# Edits to a nanobody directed against ribonuclease VapC

The target is the bacterial ribonuclease VapC.

Target sequence: MGLLLDSDVIIDHLNNKSDYLSSIVSISKEDLFISIINWSEIMYGIRKSKSPIKATKQFTSFIIDLDIKIFELDLKVADKFIDIKIDLEKKGTRLEDFDLIIASTAIVNNLTLITKNVKHFSRIPDIQIYPKITS

Starting nanobody, numbered sequentially along the chain: QVQLQESGGGLVQPGGSLRLSCTASESNVFDHVAGWYRQISGKERELVARIRISLKSIDYSDSVKGRFTITRDNTKNTVYLQMNSLKRGDTAVYYCNAKVWEDYRIVDIWGQGTQVTVSS

Folding the sequences together gives this model.
């Protein structure tokens, strides 16, 4: 149904460090999304940068050009986050809350996550990570 | 308030040409996306041509490829649509579009539209 872009993939793209995102977008017709956490992480880095006005324009152009939609945190996502967090605690596995919220956004909305941290996110049940192995 | 003003519409015979213009009331309105859409009577608004500035790409609908050309003059805050080899099926109201970032969201800005009528 759609692709959720993790912050690290976007940051690499905006800094001209990788063609990875461009290659996916050129062949995929999926809708593109980010979570409110991804937006927050990227804007935090932008506001600390040497050229925050220029970097903001660059990020805004990226959002507009790709028609990226931003998912806010709602009760369904928060409820899923709680379930995943408790489940991982029972297994002795600990992930940062922001990562759990990103994963929960993807799961609730049936999105495939694009991230450089594949092993990290793969520990979360029910998440789909690009590239998809199942249909 | 940002405004888009279209001009250049009118009546033309089949095979003729028209050039549409769209001027923005402020600078930097066409910094991201500029486009032309049309609404044929009884149908939904459809894309005709679009420039995505940061992607350096231009999209045309299949029905106008090779006949229409979109261009931008950033010094005049103006976007153009050159329409050649016009057909009766091109009769529509043509709308200019831009996308801007306003109040934490993408906002579409639309013009009022200009009528193009292809008739003998």
């Amino acid at each position: 149904m759609g692709l959720l872009l993790d912050s690290d993939v976007i940051i690499d793209h905006l800094n001209n460090k990788s063609d990875y995102l461009s290659s996916i977008v050129s062949i995929s017709k999926e809708d593109l999304f980010i979570s409110i956490i991804n937006w927050s992480e990227i804007m935090y880095g932008i506001r600390k940068s040497k050229s925050p006005i220029k970097a903001t324009k660059q990020f805004t152009s990226f959002i507009i050009d790709l028609d990226i939609k931003i998912f806010e945190l709602d009760l369904k996502v928060a409820d899923k986050f709680i379930d995943i967090k408790i489940d991982l605690e029972k297994k002795g596995t600990r992930l940062e809350d922001f990562d759990l919220i990103i994963a929960s956004t993807a799961i609730v909305n049936n999105l495939t996550l694009i991230t450089k941290n594949v092993k990290h996110f793969s520990r979360i049940p029910d998440i789909q990570i690009y590239p998809k192995i199942t249909s | 308030q940002v405004q888009l003003q279209e001009s250049g519409g009118g009546l033309v015979q089949p095979g003729g040409s028209l050039r549409l213009s769209c001027t923005a009331s402020e600078s930097n309105v066409f910094d991201h996306v500029a486009g032309w859409y049309r609404q044929i009577s009884g149908k939904e608004r459809e894309l005709v041509a679009r420039i995505r500035i940061s992607l350096k790409s231009i999209d045309y609908s299949d029905s106008v490829k090779g006949r229409f050309t979109i261009t931008r003059d950033n010094t005049k805050n103006t976007v153009y649509l050159q329409m050649n080899s016009l057909k009766r099926g091109d009769t529509a109201v043509y709308y200019c579009n831009a996308k801007v970032w306003e109040d934490y969201r993408i906002v579409d800005i639309w013009g009022q539209g200009t009528q193009v009528t292809v008739s003998s």

All structures, and whether each edit strengthens or weakens binding, are computed predictions that have not been checked by experiment.

Mutant 1. The binder edits are His32 to Phe in CDR1 and Trp101 to His in CDR3. His32 hydrogen-bonds to target Ser61 and touches Ile64, while Trp101 lies against Thr60, Ile63 and Ile64 of the same helix. Predicted binding is weaker than for the starting design, which remains the parent sequence. No reliable pose emerges, but Phe cannot make the side-chain hydrogen bond and His offers less nonpolar surface than Trp, so either edit could be responsible.

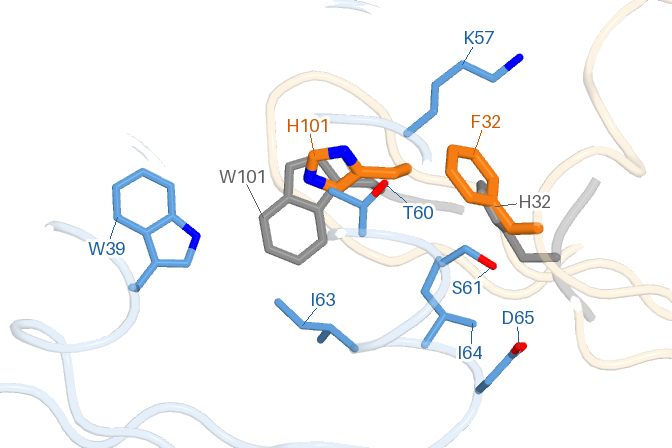
His32 to Phe and Trp101 to His, with old side chains gray, new ones orange, and target residues including Thr60, Ser61, Ile63 and Ile64 blue. These views use one predicted model apiece and draw its polar contacts as dashes; only those that persist from model to model count as bonds in the text.

Mutant 2. His32 to Glu changes the partner of target Ser61, and Ile106 to Trp changes a CDR3 residue resting on target Ile63 and Ile64. The mutant ranks worse and is not kept. Its placement is uncertain; a charge near Ile64 or a bulky ring at binder position 106 may fit poorly.

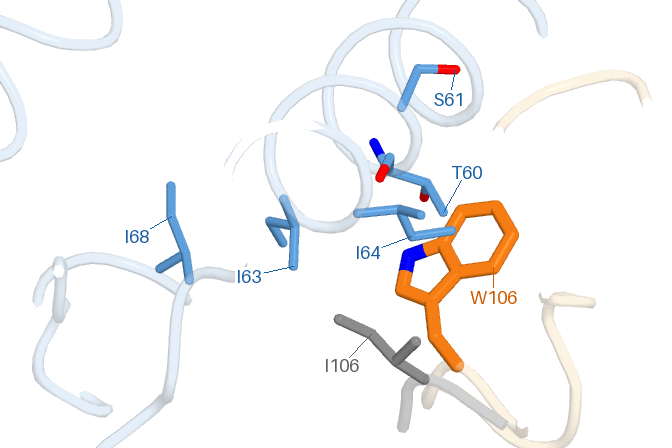
Ile106 to Trp, overlaid on the parent pose near target Ile63, Ile64 and Ile68.

Mutant 3. Asp31 to Gly in CDR1 is paired with Tyr104 to Asp in CDR3. Asp31 forms a salt bridge with target Lys57, whereas Tyr104 has no consistent partner. The pair comes out behind in the prediction and is dropped. Although the pose is unresolved, Gly cannot form the salt bridge, which plausibly contributes.

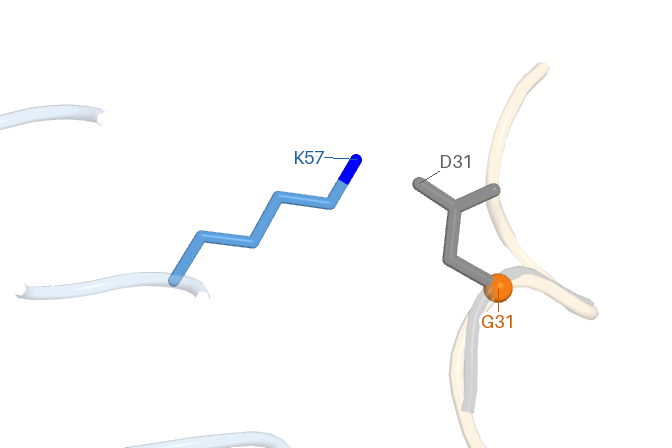
Asp31 to Gly, overlaid on the parent pose beside target Lys57.

Mutant 4. Tyr104 to Met alone alters the binder residue that makes no lasting target contact. Predicted affinity is lower, so Tyr stays. There is no dependable pose, and the parent's contacts do not explain the loss.

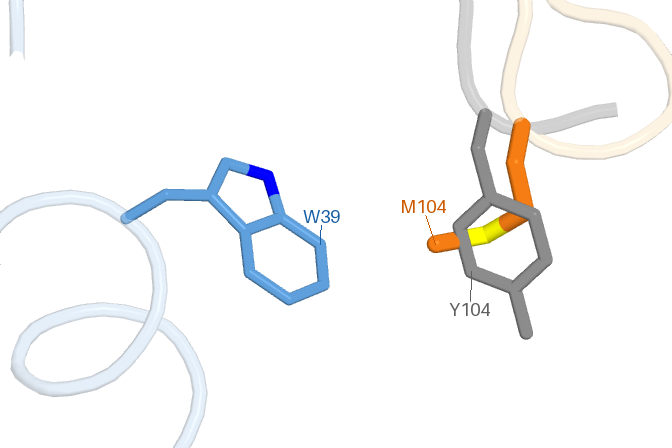
Tyr104 to Met, overlaid on the parent pose near target Trp39.

Mutant 5. Ile106 to Phe puts an aromatic ring where the binder meets target Ile63 and Ile64. The modelled interface deteriorates, and the edit is discarded. New contacts cannot be assigned, but a large, flat ring probably fits these branched side chains less well than Ile does.

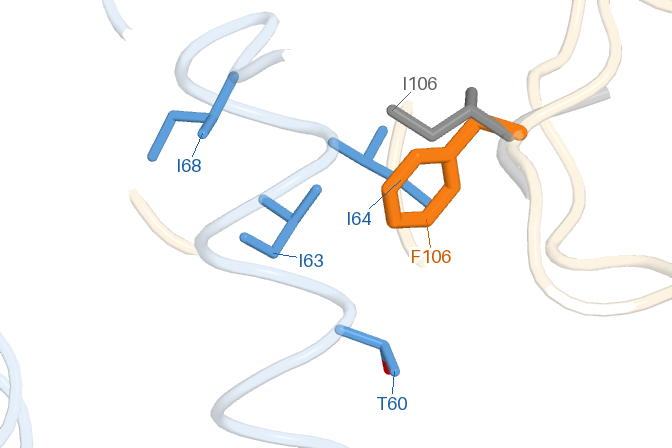
Ile106 to Phe with target Thr60, Ile63, Ile64 and Ile68.

Mutant 6. Leu55 to Asp in CDR2 accompanies Tyr104 to Lys. Leu55 leans on target Asp65 and hydrogen-bonds to it through its own backbone; Tyr104 has no stable contact. This mutant ranks worse than the parent sequence, which stands. With no trustworthy pose, repulsion between binder Asp55 and target Asp65 is only a candidate explanation.

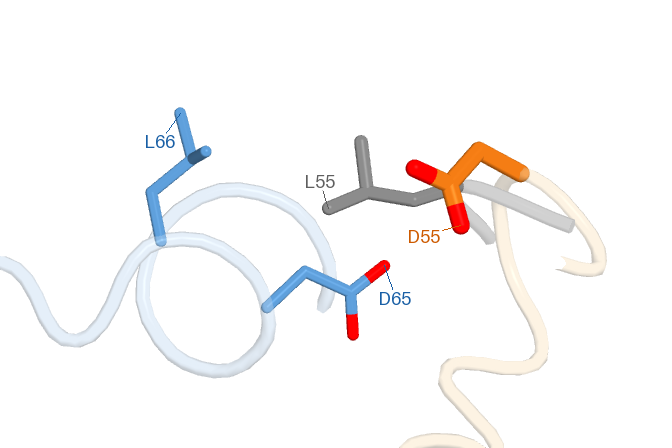
Leu55 to Asp, overlaid on the parent pose beside target Asp65 and Leu66.

Mutant 7. The CDR3 edits are Lys99 to Ser and Val100 to Tyr. Lys99 lies along target Ile64, which Val100 only grazes. Predicted binding is weaker, and neither edit is kept. The complex is poorly defined; Ser may be too short to cover Ile64, or Tyr may disturb the loop.

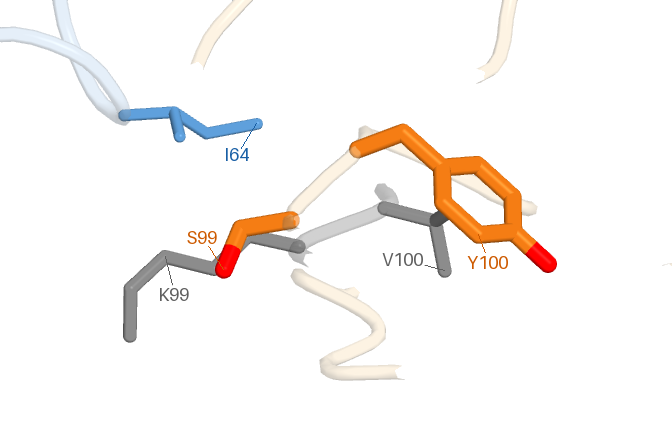
Lys99 to Ser and Val100 to Tyr with target Ile64.

Mutant 8. Tyr104 to Val places a small, branched side chain at a binder position without a regular target partner. It comes out behind in the prediction and is set aside. No clear pose accounts for this, but together with the Met result it suggests that an aliphatic residue here is not in itself an advantage.

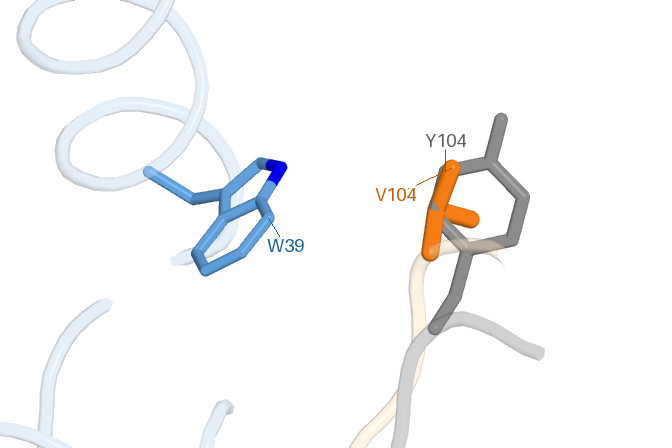
Tyr104 to Val near target Trp39.

Mutant 9. Trp101 to Tyr exchanges the aromatic residue covering target Thr60, Ile63 and Ile64. Predicted affinity is lower, leaving the parent sequence unchanged. The new contacts are uncertain, although the ring's shape or its hydroxyl may be a poor match for this largely nonpolar patch.

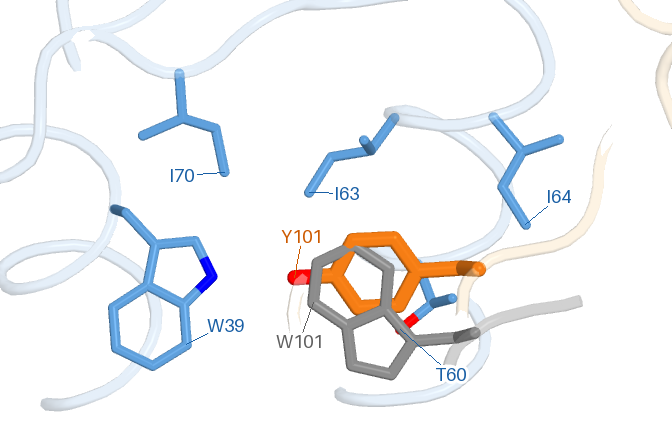
Trp101 to Tyr with target Trp39, Thr60, Ile63, Ile64 and Ile70.

Mutant 10. Arg52 to Asp reverses the charge of a CDR2 residue that touches target Asp65 and hydrogen-bonds to its backbone. The mutant ranks worse and is dropped. It cannot be placed reliably, but a negative charge next to Asp65 is a likely penalty.

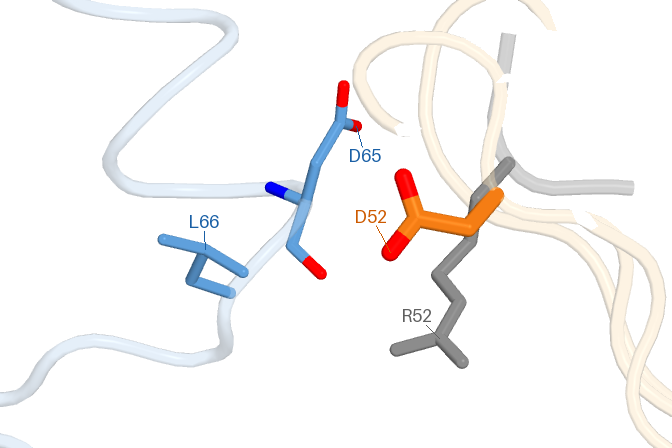
Arg52 to Asp with target Asp65 and Leu66.

Mutant 11. Ser54 to Glu in CDR2 is combined with Ile106 to Trp. Ser54 hydrogen-bonds to target Asp65 through both side chain and backbone, and Ile106 sits on target Ile63 and Ile64. The modelled interface deteriorates, so both edits are discarded. No convincing pose remains; charge repulsion at Asp65 and excess bulk at binder position 106 are both possible causes.

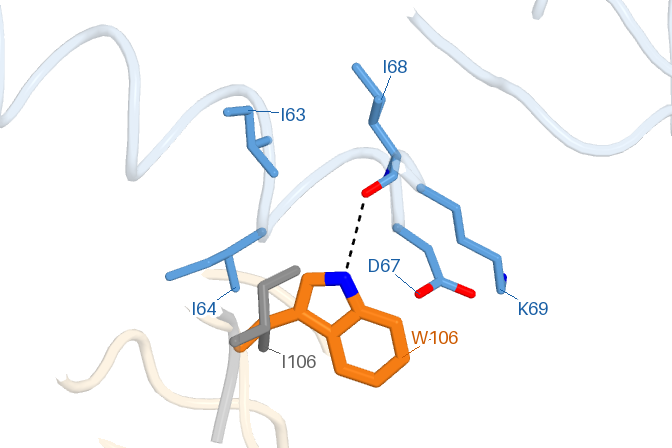
Ile106 to Trp with target Ile63, Ile64, Asp67, Ile68 and Lys69.

Mutant 12. Arg52 to Lys changes a binder contact with target Asp65, and Trp101 to Val shrinks the residue over target Thr60, Ile63 and Ile64. Predicted binding is weaker, and the parent sequence is retained. The geometry is unsettled. Val may be too short to reach the helix, but its effect cannot be separated from that of Lys.

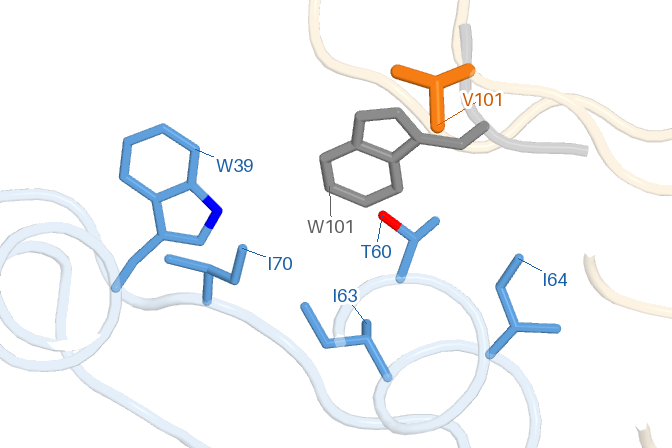
Trp101 to Val with target Trp39, Thr60, Ile63, Ile64 and Ile70.

Mutant 13. Arg52 to Leu and Ser54 to Ala replace CDR2 side chains that hydrogen-bond to target Asp65. The pair comes out ahead in the prediction and becomes the parent sequence. Leu52 rests on Asp65, while Ala54 keeps its backbone hydrogen bond and contacts target Ser61 and Asp65. Binder Ile53 gains a backbone hydrogen bond to Asp65, and His32 reaches target Thr60. Smaller side chains may let the loop backbone settle around Asp65, though neither edit is tested alone.

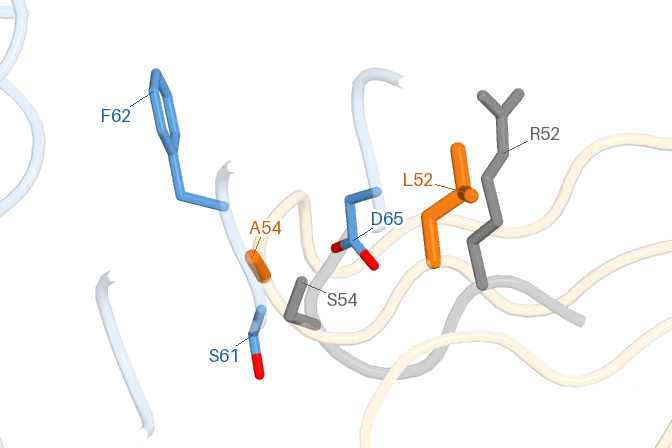
Arg52 to Leu and Ser54 to Ala with target Ser61, Phe62 and Asp65.

Mutant 14. Leu52 to Met alters a contact with target Asp65, and Val100 to Pro alters a residue that brushes target Ile64. Predicted affinity is far lower, and neither edit is carried forward. No credible pose is found. Pro restricts the backbone and removes its amide hydrogen, which could distort CDR3, but Met may also contribute.

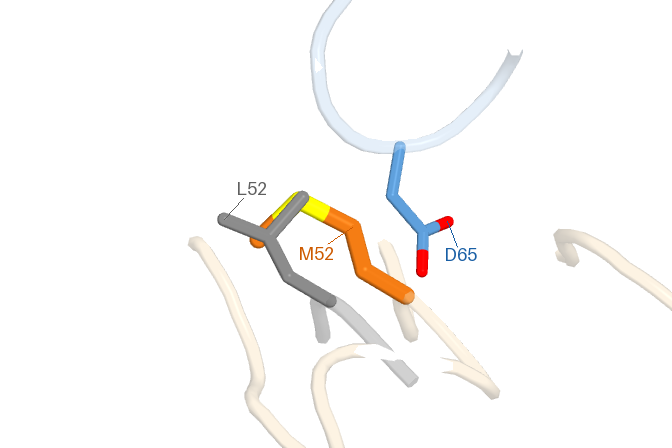
Leu52 to Met beside target Asp65.

Mutant 15. Val33 to Ala shortens a CDR1 side chain lying against target Ile64 and Asp65. The modelled interface improves, and the edit joins the parent sequence. Ala33 only skims those residues; binder Ile53 now touches target Ser61, while Ala54 loses its packing against Asp65. Removing bulk may allow the neighbouring loop to sit more comfortably on the helix.

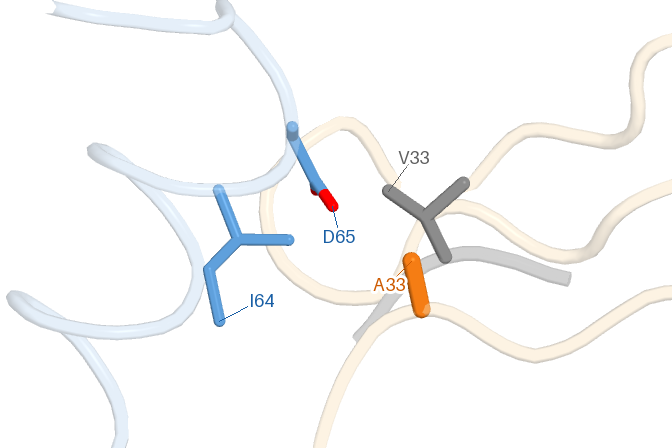
Val33 to Ala with target Ile64 and Asp65.

Mutant 16. Trp101 to Leu and Tyr104 to Leu replace two CDR3 aromatics. In the current parent sequence, Trp101 contacts only target Thr60, and Tyr104 has no persistent partner. Predicted binding is far stronger, and both edits are carried forward. Leu101 meets target Thr60 and Ile63, and Leu104 reaches target Trp39 and Ile70. Binder Ile106 gains contact with Ile63 and Asp67, and Ala54 again rests on Asp65. Since other replacements at either position appear only in mutants that rank worse, the leucines may work together to fit this hydrophobic surface, or may depend on the earlier CDR1 and CDR2 edits.

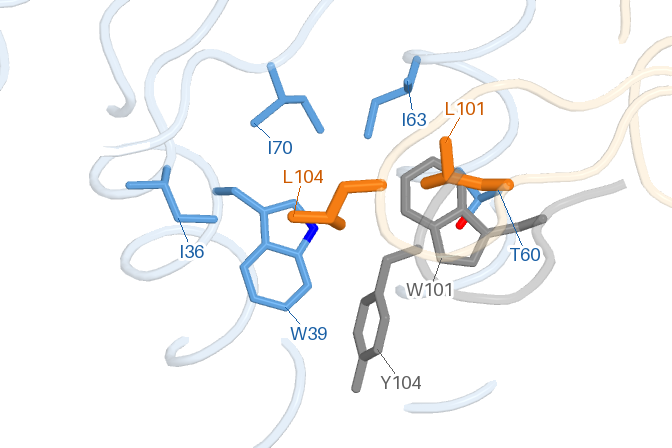
Trp101 to Leu and Tyr104 to Leu with target Ile36, Trp39, Thr60, Ile63 and Ile70.

Mutant 17. Leu52 to Ile and Ile106 to Leu swap isomers at binder positions touching, respectively, target Asp65 and target Ile63, Ile64 and Asp67. The mutant ranks far worse and is not kept. Both new residues retain those partners, but packing shifts nearby. Binder His32 trades target Lys57 for Ser61, Ile53 and Ala54 lose Ser61, and Ala33 gains packing and a backbone hydrogen bond with Asp65. Altered branching may displace the loops, although the contacts do not readily explain so large a loss.

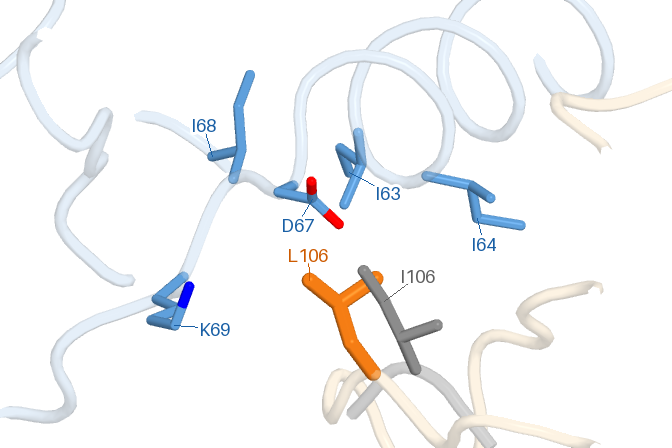
Ile106 to Leu with target Ile63, Ile64, Asp67, Ile68 and Lys69.

Mutant 18. Asn28 to Gln lengthens a CDR1 residue in marginal contact with target Lys57, and Leu52 to His changes a partner of target Asp65. Predicted affinity is about the same, so the parent sequence stays. Gln28 remains peripheral and His52 still lies against Asp65. Binder His32 gains packing with Ser61, while Asp31 loses packing with Lys57. Position 52 appears to tolerate a polar ring, at least in this pairing.

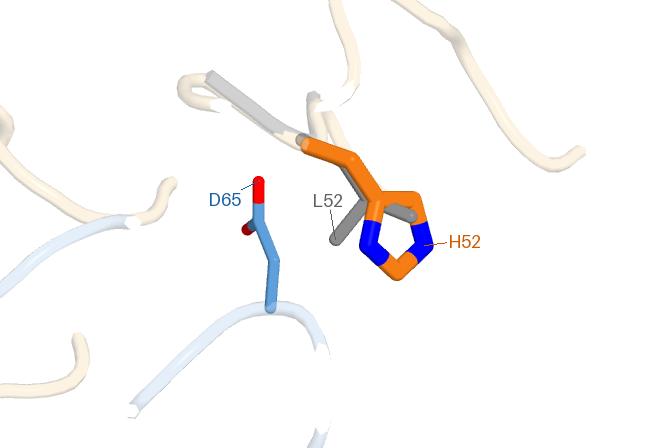
Leu52 to His beside target Asp65.

The best design is mutant 16, which carries Val33 to Ala, Arg52 to Leu, Ser54 to Ala, Trp101 to Leu and Tyr104 to Leu. It ranks far better than the starting nanobody, and its interface is predicted with confidence.

Final sequence: QVQLQESGGGLVQPGGSLRLSCTASESNVFDHAAGWYRQISGKERELVARILIALKSIDYSDSVKGRFTITRDNTKNTVYLQMNSLKRGDTAVYYCNAKVLEDLRIVDIWGQGTQVTVSS

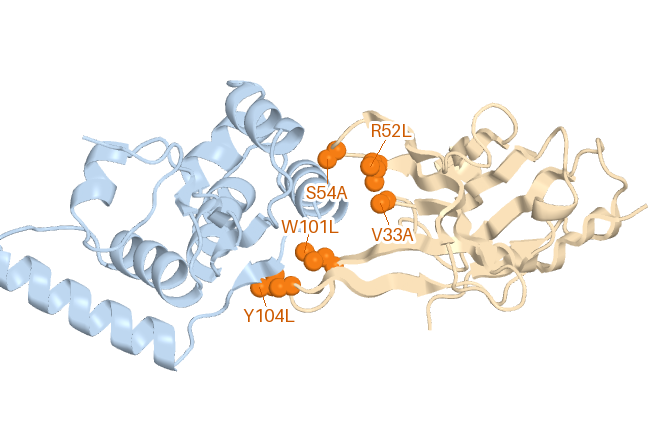
The final complex, with the target pale blue, the binder pale orange and side chains that differ from the start as orange spheres.

Against VapC, the predictions favor a binder that covers the helix from Lys57 to Leu66 and extends to Trp39 and Ile70. In CDR3 they favor medium-sized aliphatic side chains: Leu101 on target Thr60 and Ile63, paired with Leu104 on target Trp39 and Ile70, and Ile106 on target Ile63, Ile64 and Asp67. Binder Lys99 adds a long side chain across Ile64.

Target Asp65 is best met, in these models, by backbone hydrogen bonds from binder Ile53, Ala54 and Leu55, with Leu or possibly His at position 52 and a small residue at 33. In CDR1, the favored design retains Asp31 for the salt bridge to target Lys57 and His32 for the hydrogen bond to target Ser61.

The predictions disfavor acidic CDR2 residues near target Asp65, most clearly at binder position 52, as well as aromatic residues at 106. Tyr at 101 and Met or Val at 104 also rank worse as single edits to the starting design. Pro at 100 and the isomer swaps at 52 and 106 warrant caution, although their large predicted losses come only from paired edits.